A nanobody against a DUF6898 protein, mutant by mutant

The target, a DUF6898 domain-containing protein from Rhodospirillaceae: MSRHPGYSPTGRQVLFEFVYQGAYVKVSAIDPETGTEVSIVGDPTRGREALKWVAANKLAYVLKRGGAKGGGATR

The starting nanobody: QVQLQESGGGLVQAGGSLRLSCAASGITFSGNDPAWYRQTPGKQRERIAIITENGKINYVDSVKGRFTISRDDAKNTMYLQMNSLIPEDTAVYYCNLLKKRGNEVIRFWGRGTQVTVSS

Backbone model:
């Protein structure tokens, strides 16, 4: 059984949105079951999988806390 | 070409009700996760309700018990029933859709519909 930081404990798939804004990329990680969403700001020259990993880790932290701030912000 | 078109906004007295609709073209709600957002001047746009393709529903605390999201995939339309409205609900309401492509999504927005709740 995998305990990958980018997955929910129940095995749910994490979804990602990339929004490129020149010098920066906003990467959102979304839990499709609850709609909980978090975002990071990253370097657009980094690999997409590395950015996904960072965003997914933030989502995992927020889901562990009961999603207090994860109400679908897209900024 | 994808379009999301909101309707049903307007002026209503506190305590009243409105029903918002969002019709989609060029994309289907079936297989996707539509949501309602709202934005007041000077604040960030906030997701207030989502209904996933599997029927899971989530609301932010400020609207729980007062707002009901629903979807009709046959009509390619999503709804937001808003009851017990208060002046703090005054905002532009936006339809949002996440189109899935593997584990990545593309986000589409409607133009928004104004809701104004007078005291």
């Amino acid at each position: 059984m995998s305990r990958h930081p980018g997955y929910s404990p129940t095995g749910r798939q994490v979804l990602f949105e990339f929004v490129y804004q020149g010098a920066y990329v906003k990467v959102s990680a979304i839990d499709p079951e609850t709609g909980t969403e978090v975002s990071i700001v990253g370097d657009p020259t980094r690999g997409r999988e590395a950015l996904k990993w960072v965003a997914a880790n933030k989502l995992a932290y927020v889901l562990k806390r009961g999603g207090a701030k994860g109400g679908g912000a897209t900024r | 070409q994808v379009q999301l078109q909101e309707s049903g906004g307007g002026l209503v007295q506190a305590g009243g009700s409105l029903r918002l609709s969002c019709a989609a073209s060029g994309i289907t709600f079936s297989g996707n996760d539509p949501a309602w957002y709202r934005q007041t001047p000077g604040k960030q746009r906030e997701r207030i309700a989502i209904i996933t393709e599997n029927g899971k529903i989530n609301y932010v605390d400020s609207v729980k018990g007062r707002f009901t999201i629903s979807r009709d995939d046959a009509k390619n339309t999503m709804y937001l029933q808003m009851n017990s409205l208060i002046p703090e609900d005054t905002a532009v309401y936006y339809c949002n859709l996440l189109k899935k492509r593997g584990n990545e999504v593309i986000r589409f927005w409607g133009r928004g519909t104004q809701v104004t709740v007078s005291s």

The site on the target includes strand residues Leu15 to Phe18, Ile30, Gly35 and Glu37, the loop from Pro32 to Thr34, and helical Arg48 and Lys52. Numbering is sequential along each chain, not by an antibody scheme. All structures and binding effects here come from computer modelling rather than measurement. Each mutant is compared with the parent sequence, the best design so far, and mutations are always in the binder.

In CDR3, Asn103 hydrogen-bonds to target Lys52, Val105 lies against target Leu15 and Glu17, and both form backbone hydrogen bonds with target Phe16. What do Asn103Val and Val105Leu do together?

Result: Predicted affinity is far lower, and the model cannot place the binder reliably. Losing a polar group or crowding the strand could be responsible.

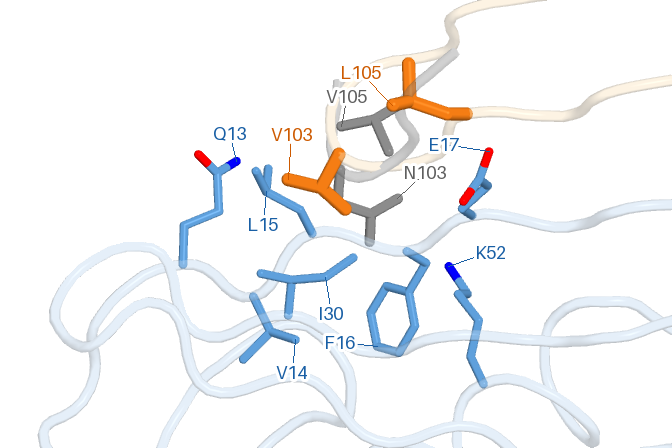
Asn103Val and Val105Leu near target Leu15, Phe16 and Lys52, with old side chains gray, new ones orange and target residues blue. Each close-up shows one of several predicted models, with close polar atoms joined by dashes; the text counts only contacts that most of the models share.

CDR3's Lys99 has no lasting target contact, while Asn103 meets target Phe16 and Lys52. How does Lys99Tyr with Asn103Asp fare?

Result: It is a better predicted binder and becomes the parent sequence. Asp103 keeps the Phe16 contacts and forms a salt bridge with Lys52, while Tyr99 makes no stable contact. The pose shifts, adding contacts with target Pro32 and Glu33. Charge pairing plausibly helps, though neither mutation is tested alone.

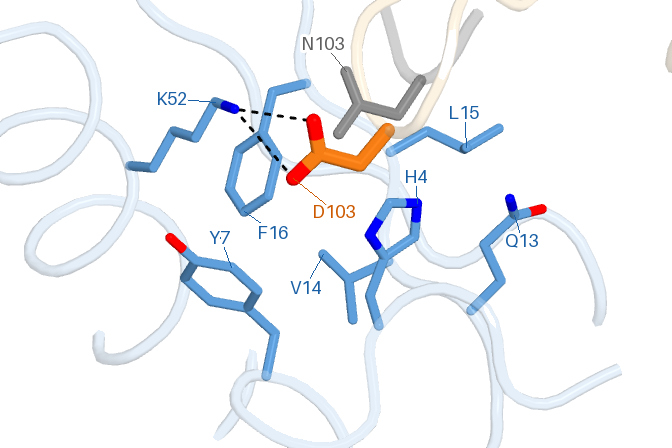
Asn103Asp beside target Phe16 and Lys52.

Asp33 in CDR1 grazes target Leu15 and Pro32, and Asp103 pairs with target Lys52. What follows from Asp33Leu with Asp103Glu?

Result: Predicted affinity is about the same, so the parent sequence stays. Leu33 rests on Pro32 and Glu103 keeps the salt bridge, suggesting that either acid can serve here.

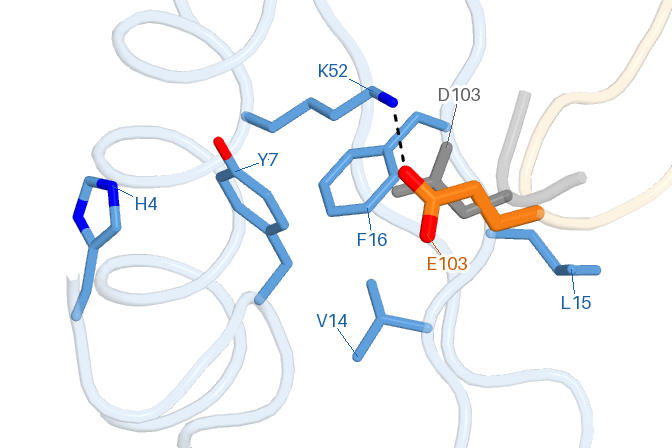
Asp103Glu beside target Phe16 and Lys52.

Pro34, also in CDR1, makes no consistent contact with the target. What is the effect of Pro34Thr?

Result: Predicted affinity is higher, and this mutant becomes the parent sequence. The new threonine makes no consistent contact either, but the binder shifts: its Arg107 gains packing against target Ile30, while its Lys56 and Asn58 release target Glu33. Removing proline's backbone constraint may let the binder settle differently.

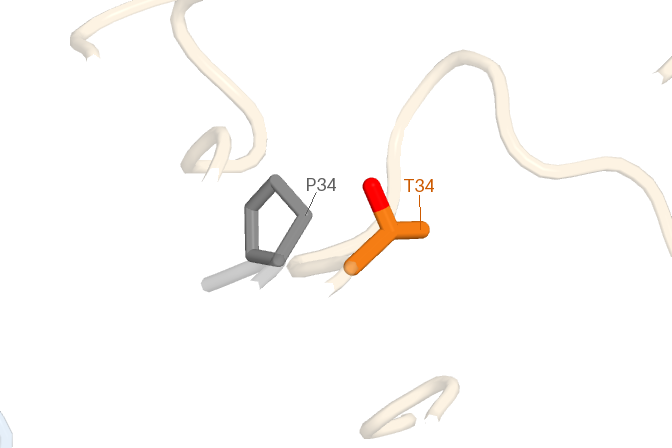
Pro34Thr, with no target residue near enough to draw.

In this parent sequence, neither Asp33 nor CDR2's Thr52 stays in contact with the target. What about Asp33Ile with Thr52Val?

Result: The mutant is about as likely to bind, by the model, and is not kept. Ile33 meets target Pro32 and Val52 meets target Glu33 and Thr34. Losses may offset these gains, as framework Arg47 trades two hydrogen bonds to the target backbone for one.

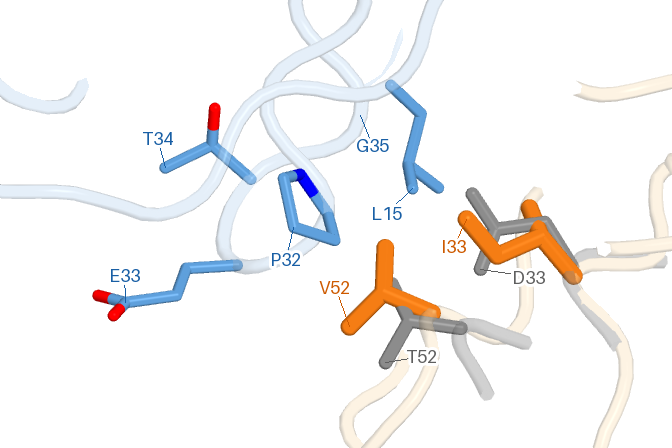
Asp33Ile and Thr52Val near target Pro32, Glu33 and Thr34, with the old binder overlaid on the new pose.

Asp103 pairs with target Lys52, while CDR3's Arg107 forms salt bridges with target Glu17 and Glu37 and touches target Ile30. How do Asp103Thr and Arg107His change things?

Result: This is a far poorer predicted binder, with a different pose. Thr103 retains the backbone bond to target Phe16, but His107 bonds to the backbone of target Phe18 and Tyr20. Both positions lose their salt bridges, which probably held the loop in register.

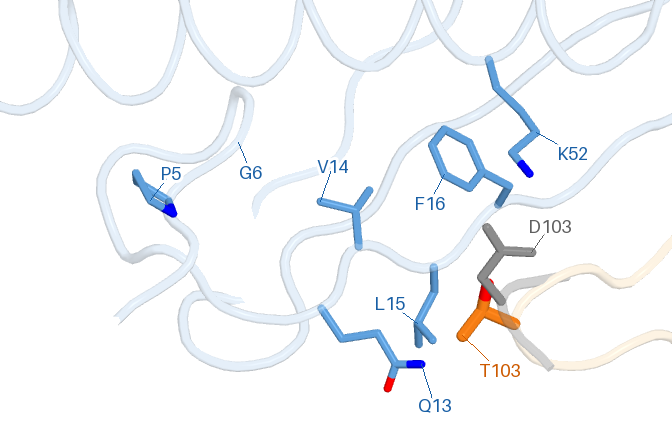
Asp103Thr near target Gln13, Leu15, Phe16 and Lys52.

What if Arg107, the partner of target Glu17 and Glu37, is changed alone, by Arg107Tyr?

Result: Predicted affinity is far lower, with no dependable pose. Tyrosine offers bulk but no positive charge, which this acidic patch appears to need.

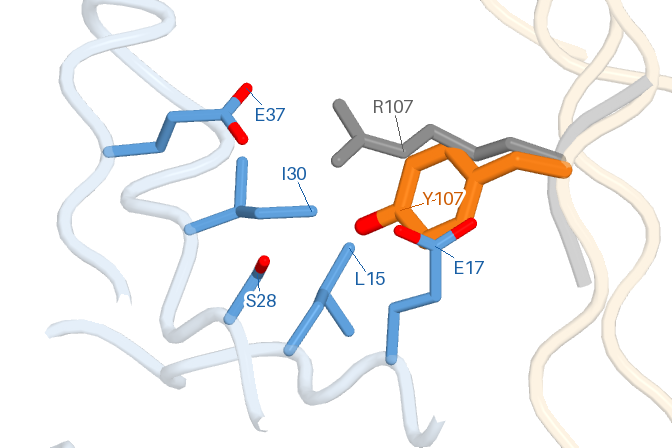
Arg107Tyr near target Glu17, Ile30 and Glu37, overlaid on the earlier design's pose.

Neither Thr52 nor its CDR2 neighbour Glu53 has a regular target partner. What comes of Thr52Val with Glu53Thr?

Result: By the model, binding is much less likely. Neither new residue engages the target, and the shifted binder loses Arg47's hydrogen bonds to target Pro32 and Glu33, along with Arg107's packing on target Ile30. The damage seems indirect.

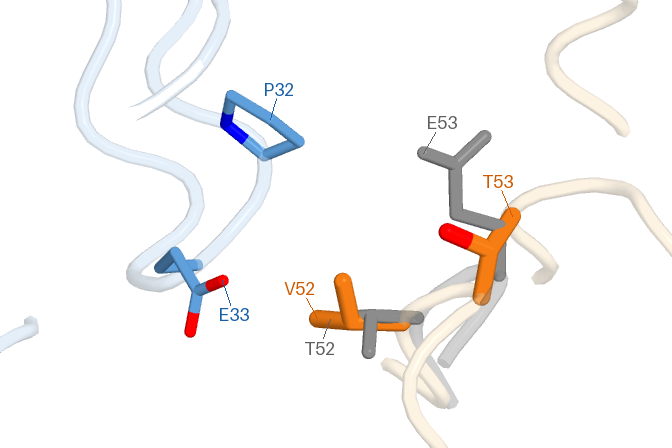
Thr52Val and Glu53Thr near target Pro32 and Glu33, with the old binder overlaid on the new pose.

Lys56 in CDR2, like Thr52, has no stable target contact here. How does Thr52Val with Lys56Gly compare?

Result: The mutant is a much poorer predicted binder. Both positions remain unengaged, and binder Arg47 loses its hold on target Pro32, Glu33 and Gly35. Glycine may loosen CDR2, but its share cannot be separated from valine's.

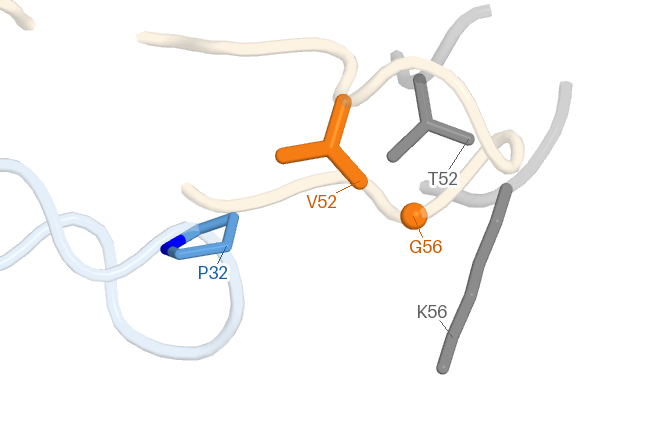
Thr52Val and Lys56Gly near target Pro32.

CDR3's Arg101 also lacks a steady partner on the target. What happens when Arg101Val accompanies Thr52Val?

Result: Predicted affinity is far lower. Neither valine makes a lasting contact, and in the shifted pose binder Arg47 again lets go of target Pro32 and Glu33. The mutated residues' own contacts do not explain the drop.

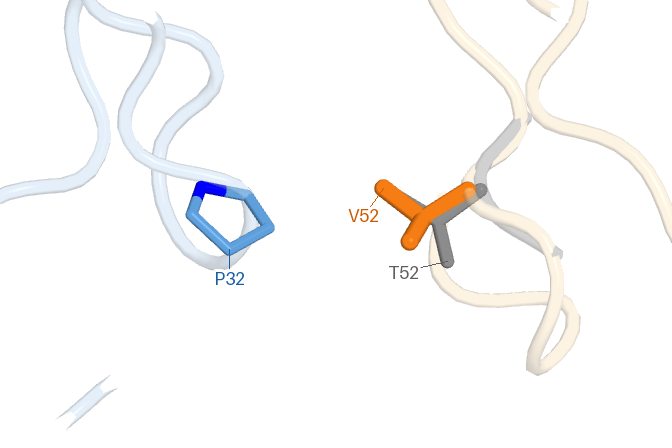
Thr52Val near target Pro32, with the old binder overlaid on the new pose.

Asp103 pairs with target Lys52. Its neighbour Glu104 lies against target Phe18, forms salt bridges with target Arg48 and Lys52, and sits near the like-charged target Glu49. What do Asp103Gly and Glu104Asp do?

Result: The mutant is far less likely to bind, by the model, which finds no convincing pose. Glycine removes a charge and adds flexibility, while aspartate shortens the reach toward the helix; either could matter.

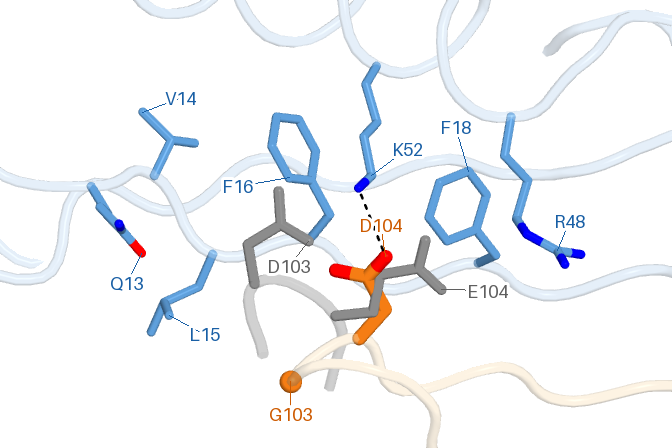
Asp103Gly and Glu104Asp near target Phe16, Phe18, Arg48 and Lys52.

Arg101 makes no regular target contact. What does Arg101Val do by itself?

Result: Predicted affinity is essentially unchanged, and the parent sequence stays. Valine is equally unengaged, so the earlier double mutant's loss probably involves Thr52Val or the combination.

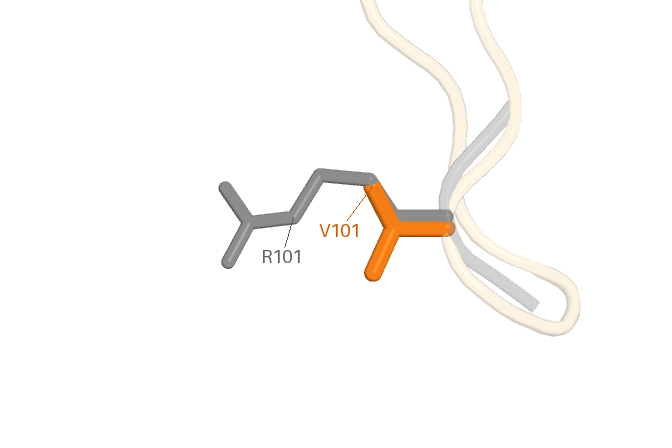
Arg101Val, with no target residue within drawing range.

Asp33 has no steady target partner in the parent sequence. How does Asp33Ile fare alone?

Result: It is a comparable predicted binder and is not adopted. Ile33 packs against target Pro32, but the pose shifts, Arg47 switches its hydrogen bonding to target Gly35, and Arg107 leaves target Ile30. The gains and losses seem to cancel.

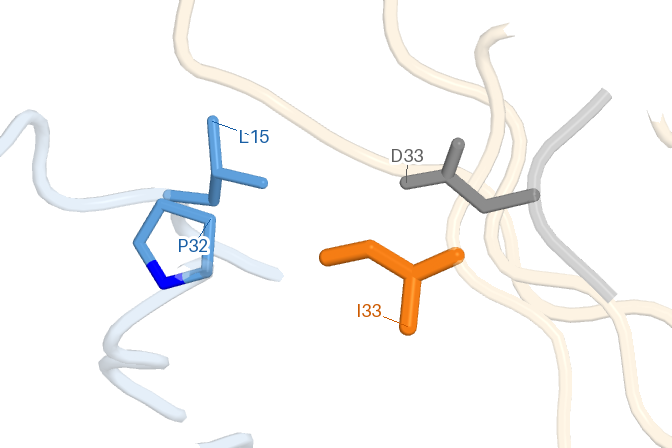
Asp33Ile near target Leu15 and Pro32.

Thr52 is likewise without a lasting target contact. What does Thr52Val do alone?

Result: Predicted affinity is lower. Val52 only brushes target Pro32, which does not explain the decline. Threonine's hydroxyl may help shape CDR2, although the level outcome alongside Asp33Ile suggests that context matters.

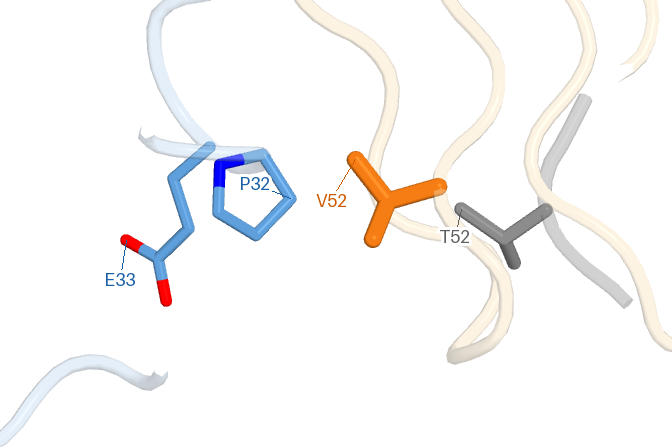
Thr52Val near target Pro32 and Glu33.

Neither Asp33 nor Glu53 holds on to the target. What is the effect of Asp33Ile with Glu53Thr?

Result: The model rates binding about equally likely, and the parent sequence stands. Ile33 again rests on target Pro32, Thr53 skims it, and Arg47 moves its hydrogen bonding to target Gly35. Glu53 seems dispensable in this setting.

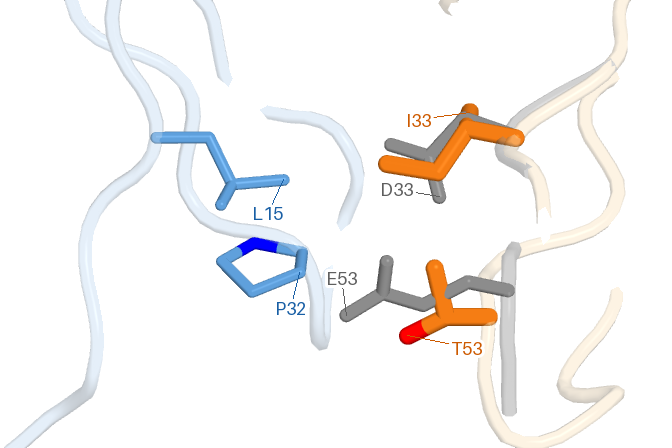
Asp33Ile and Glu53Thr near target Leu15 and Pro32, with the old binder overlaid on the new pose.

Asp103 sits against target Phe16 and pairs with target Lys52. What follows from Asp103Trp?

Result: This is a far poorer predicted binder, and its placement is uncertain. Tryptophan cannot make the salt bridge and may be too bulky beside the strand.

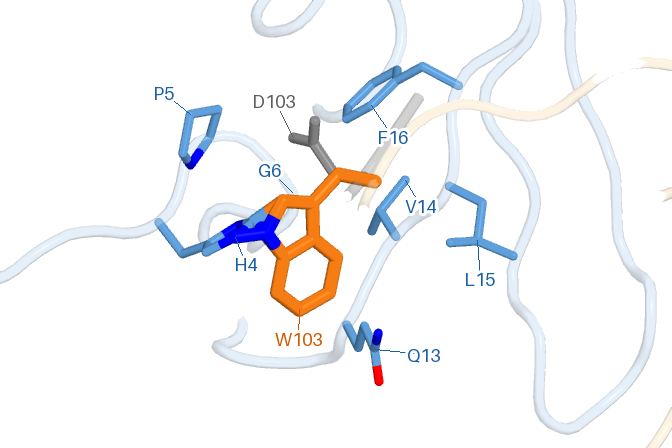
Asp103Trp near target Gln13, Leu15 and Phe16.

Leu98 in CDR3 packs against target Leu15. How does Leu98Ala compare?

Result: Predicted affinity is much lower. Alanine loses the contact and the binder shifts, bringing its Arg101 near the like-charged target Arg48 and pulling its Arg47 off the target loop. The leucine pair probably forms a hydrophobic anchor.

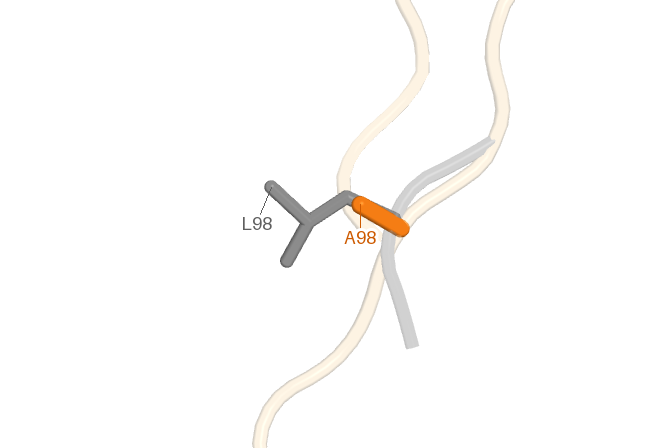
Leu98Ala, with the old binder overlaid on the new pose and no target residue near enough to draw.

Val105 lies against target Leu15 and Glu17 and bonds to the backbone of target Phe16. What does Val105Tyr do?

Result: Binding is far less likely, by the model, and no reliable pose emerges. As with the earlier mutant carrying Val105Leu, a larger side chain may disrupt pairing that compact, strand-favoring valine supports.

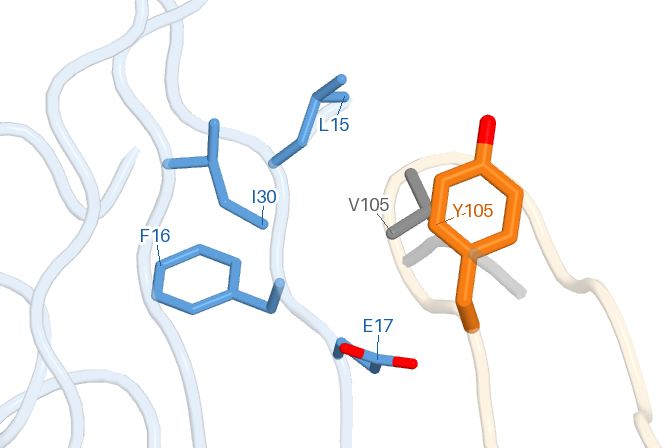
Val105Tyr near target Leu15, Phe16, Glu17 and Ile30.

Leu98 touches target Leu15, and Glu104 pairs with target Arg48 and Lys52. What comes of Leu98Asn with Glu104Tyr?

Result: Predicted affinity is far lower, with no trustworthy pose. Hydrophobic packing and charge pairing are probably both compromised, but their shares are unknown.

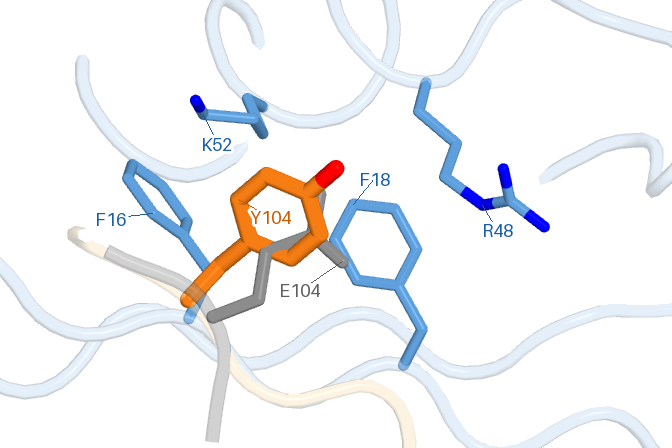
Glu104Tyr near target Phe18, Arg48 and Lys52.

The best design carries Pro34Thr, Lys99Tyr and Asn103Asp, and is a far better predicted binder than the start, with a confidently modelled interface: QVQLQESGGGLVQAGGSLRLSCAASGITFSGNDTAWYRQTPGKQRERIAIITENGKINYVDSVKGRFTISRDDAKNTMYLQMNSLIPEDTAVYYCNLLYKRGDEVIRFWGRGTQVTVSS

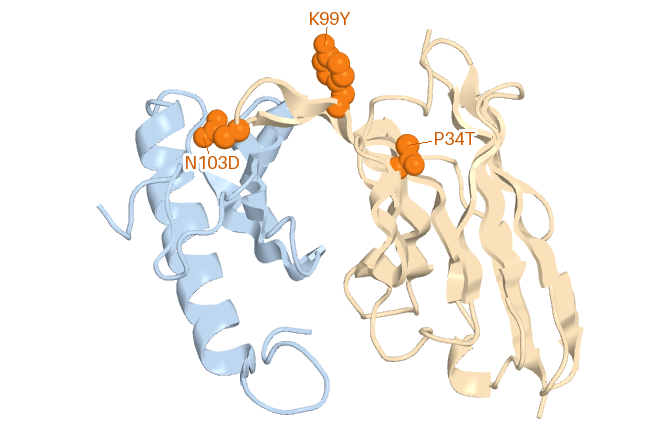
The whole final complex, with the target pale blue, the binder pale orange and side chains that differ from the start as orange spheres.

For this target, the predictions favor a CDR3 that pairs its backbone with target Phe16 and matches the charges on either side. Binder position 103 suits aspartate or glutamate, facing target Lys52. Position 107 suits arginine, facing target Glu17 and Glu37. Glutamate at 104 reaches target Arg48 and Lys52, though it is never changed alone. Around target Leu15, the predictions favor leucine at 98 and compact valine at 105. Framework Arg47, never mutated, holds the target loop's backbone.

Away from direct contact, the model prefers threonine to proline at binder position 34 and generally to valine at 52, while positions 33 and 101 tolerate the hydrophobic replacements tried. The predictions argue against stripping the paired charges, shrinking Leu98, or placing aromatic side chains at 103, 105 or 107.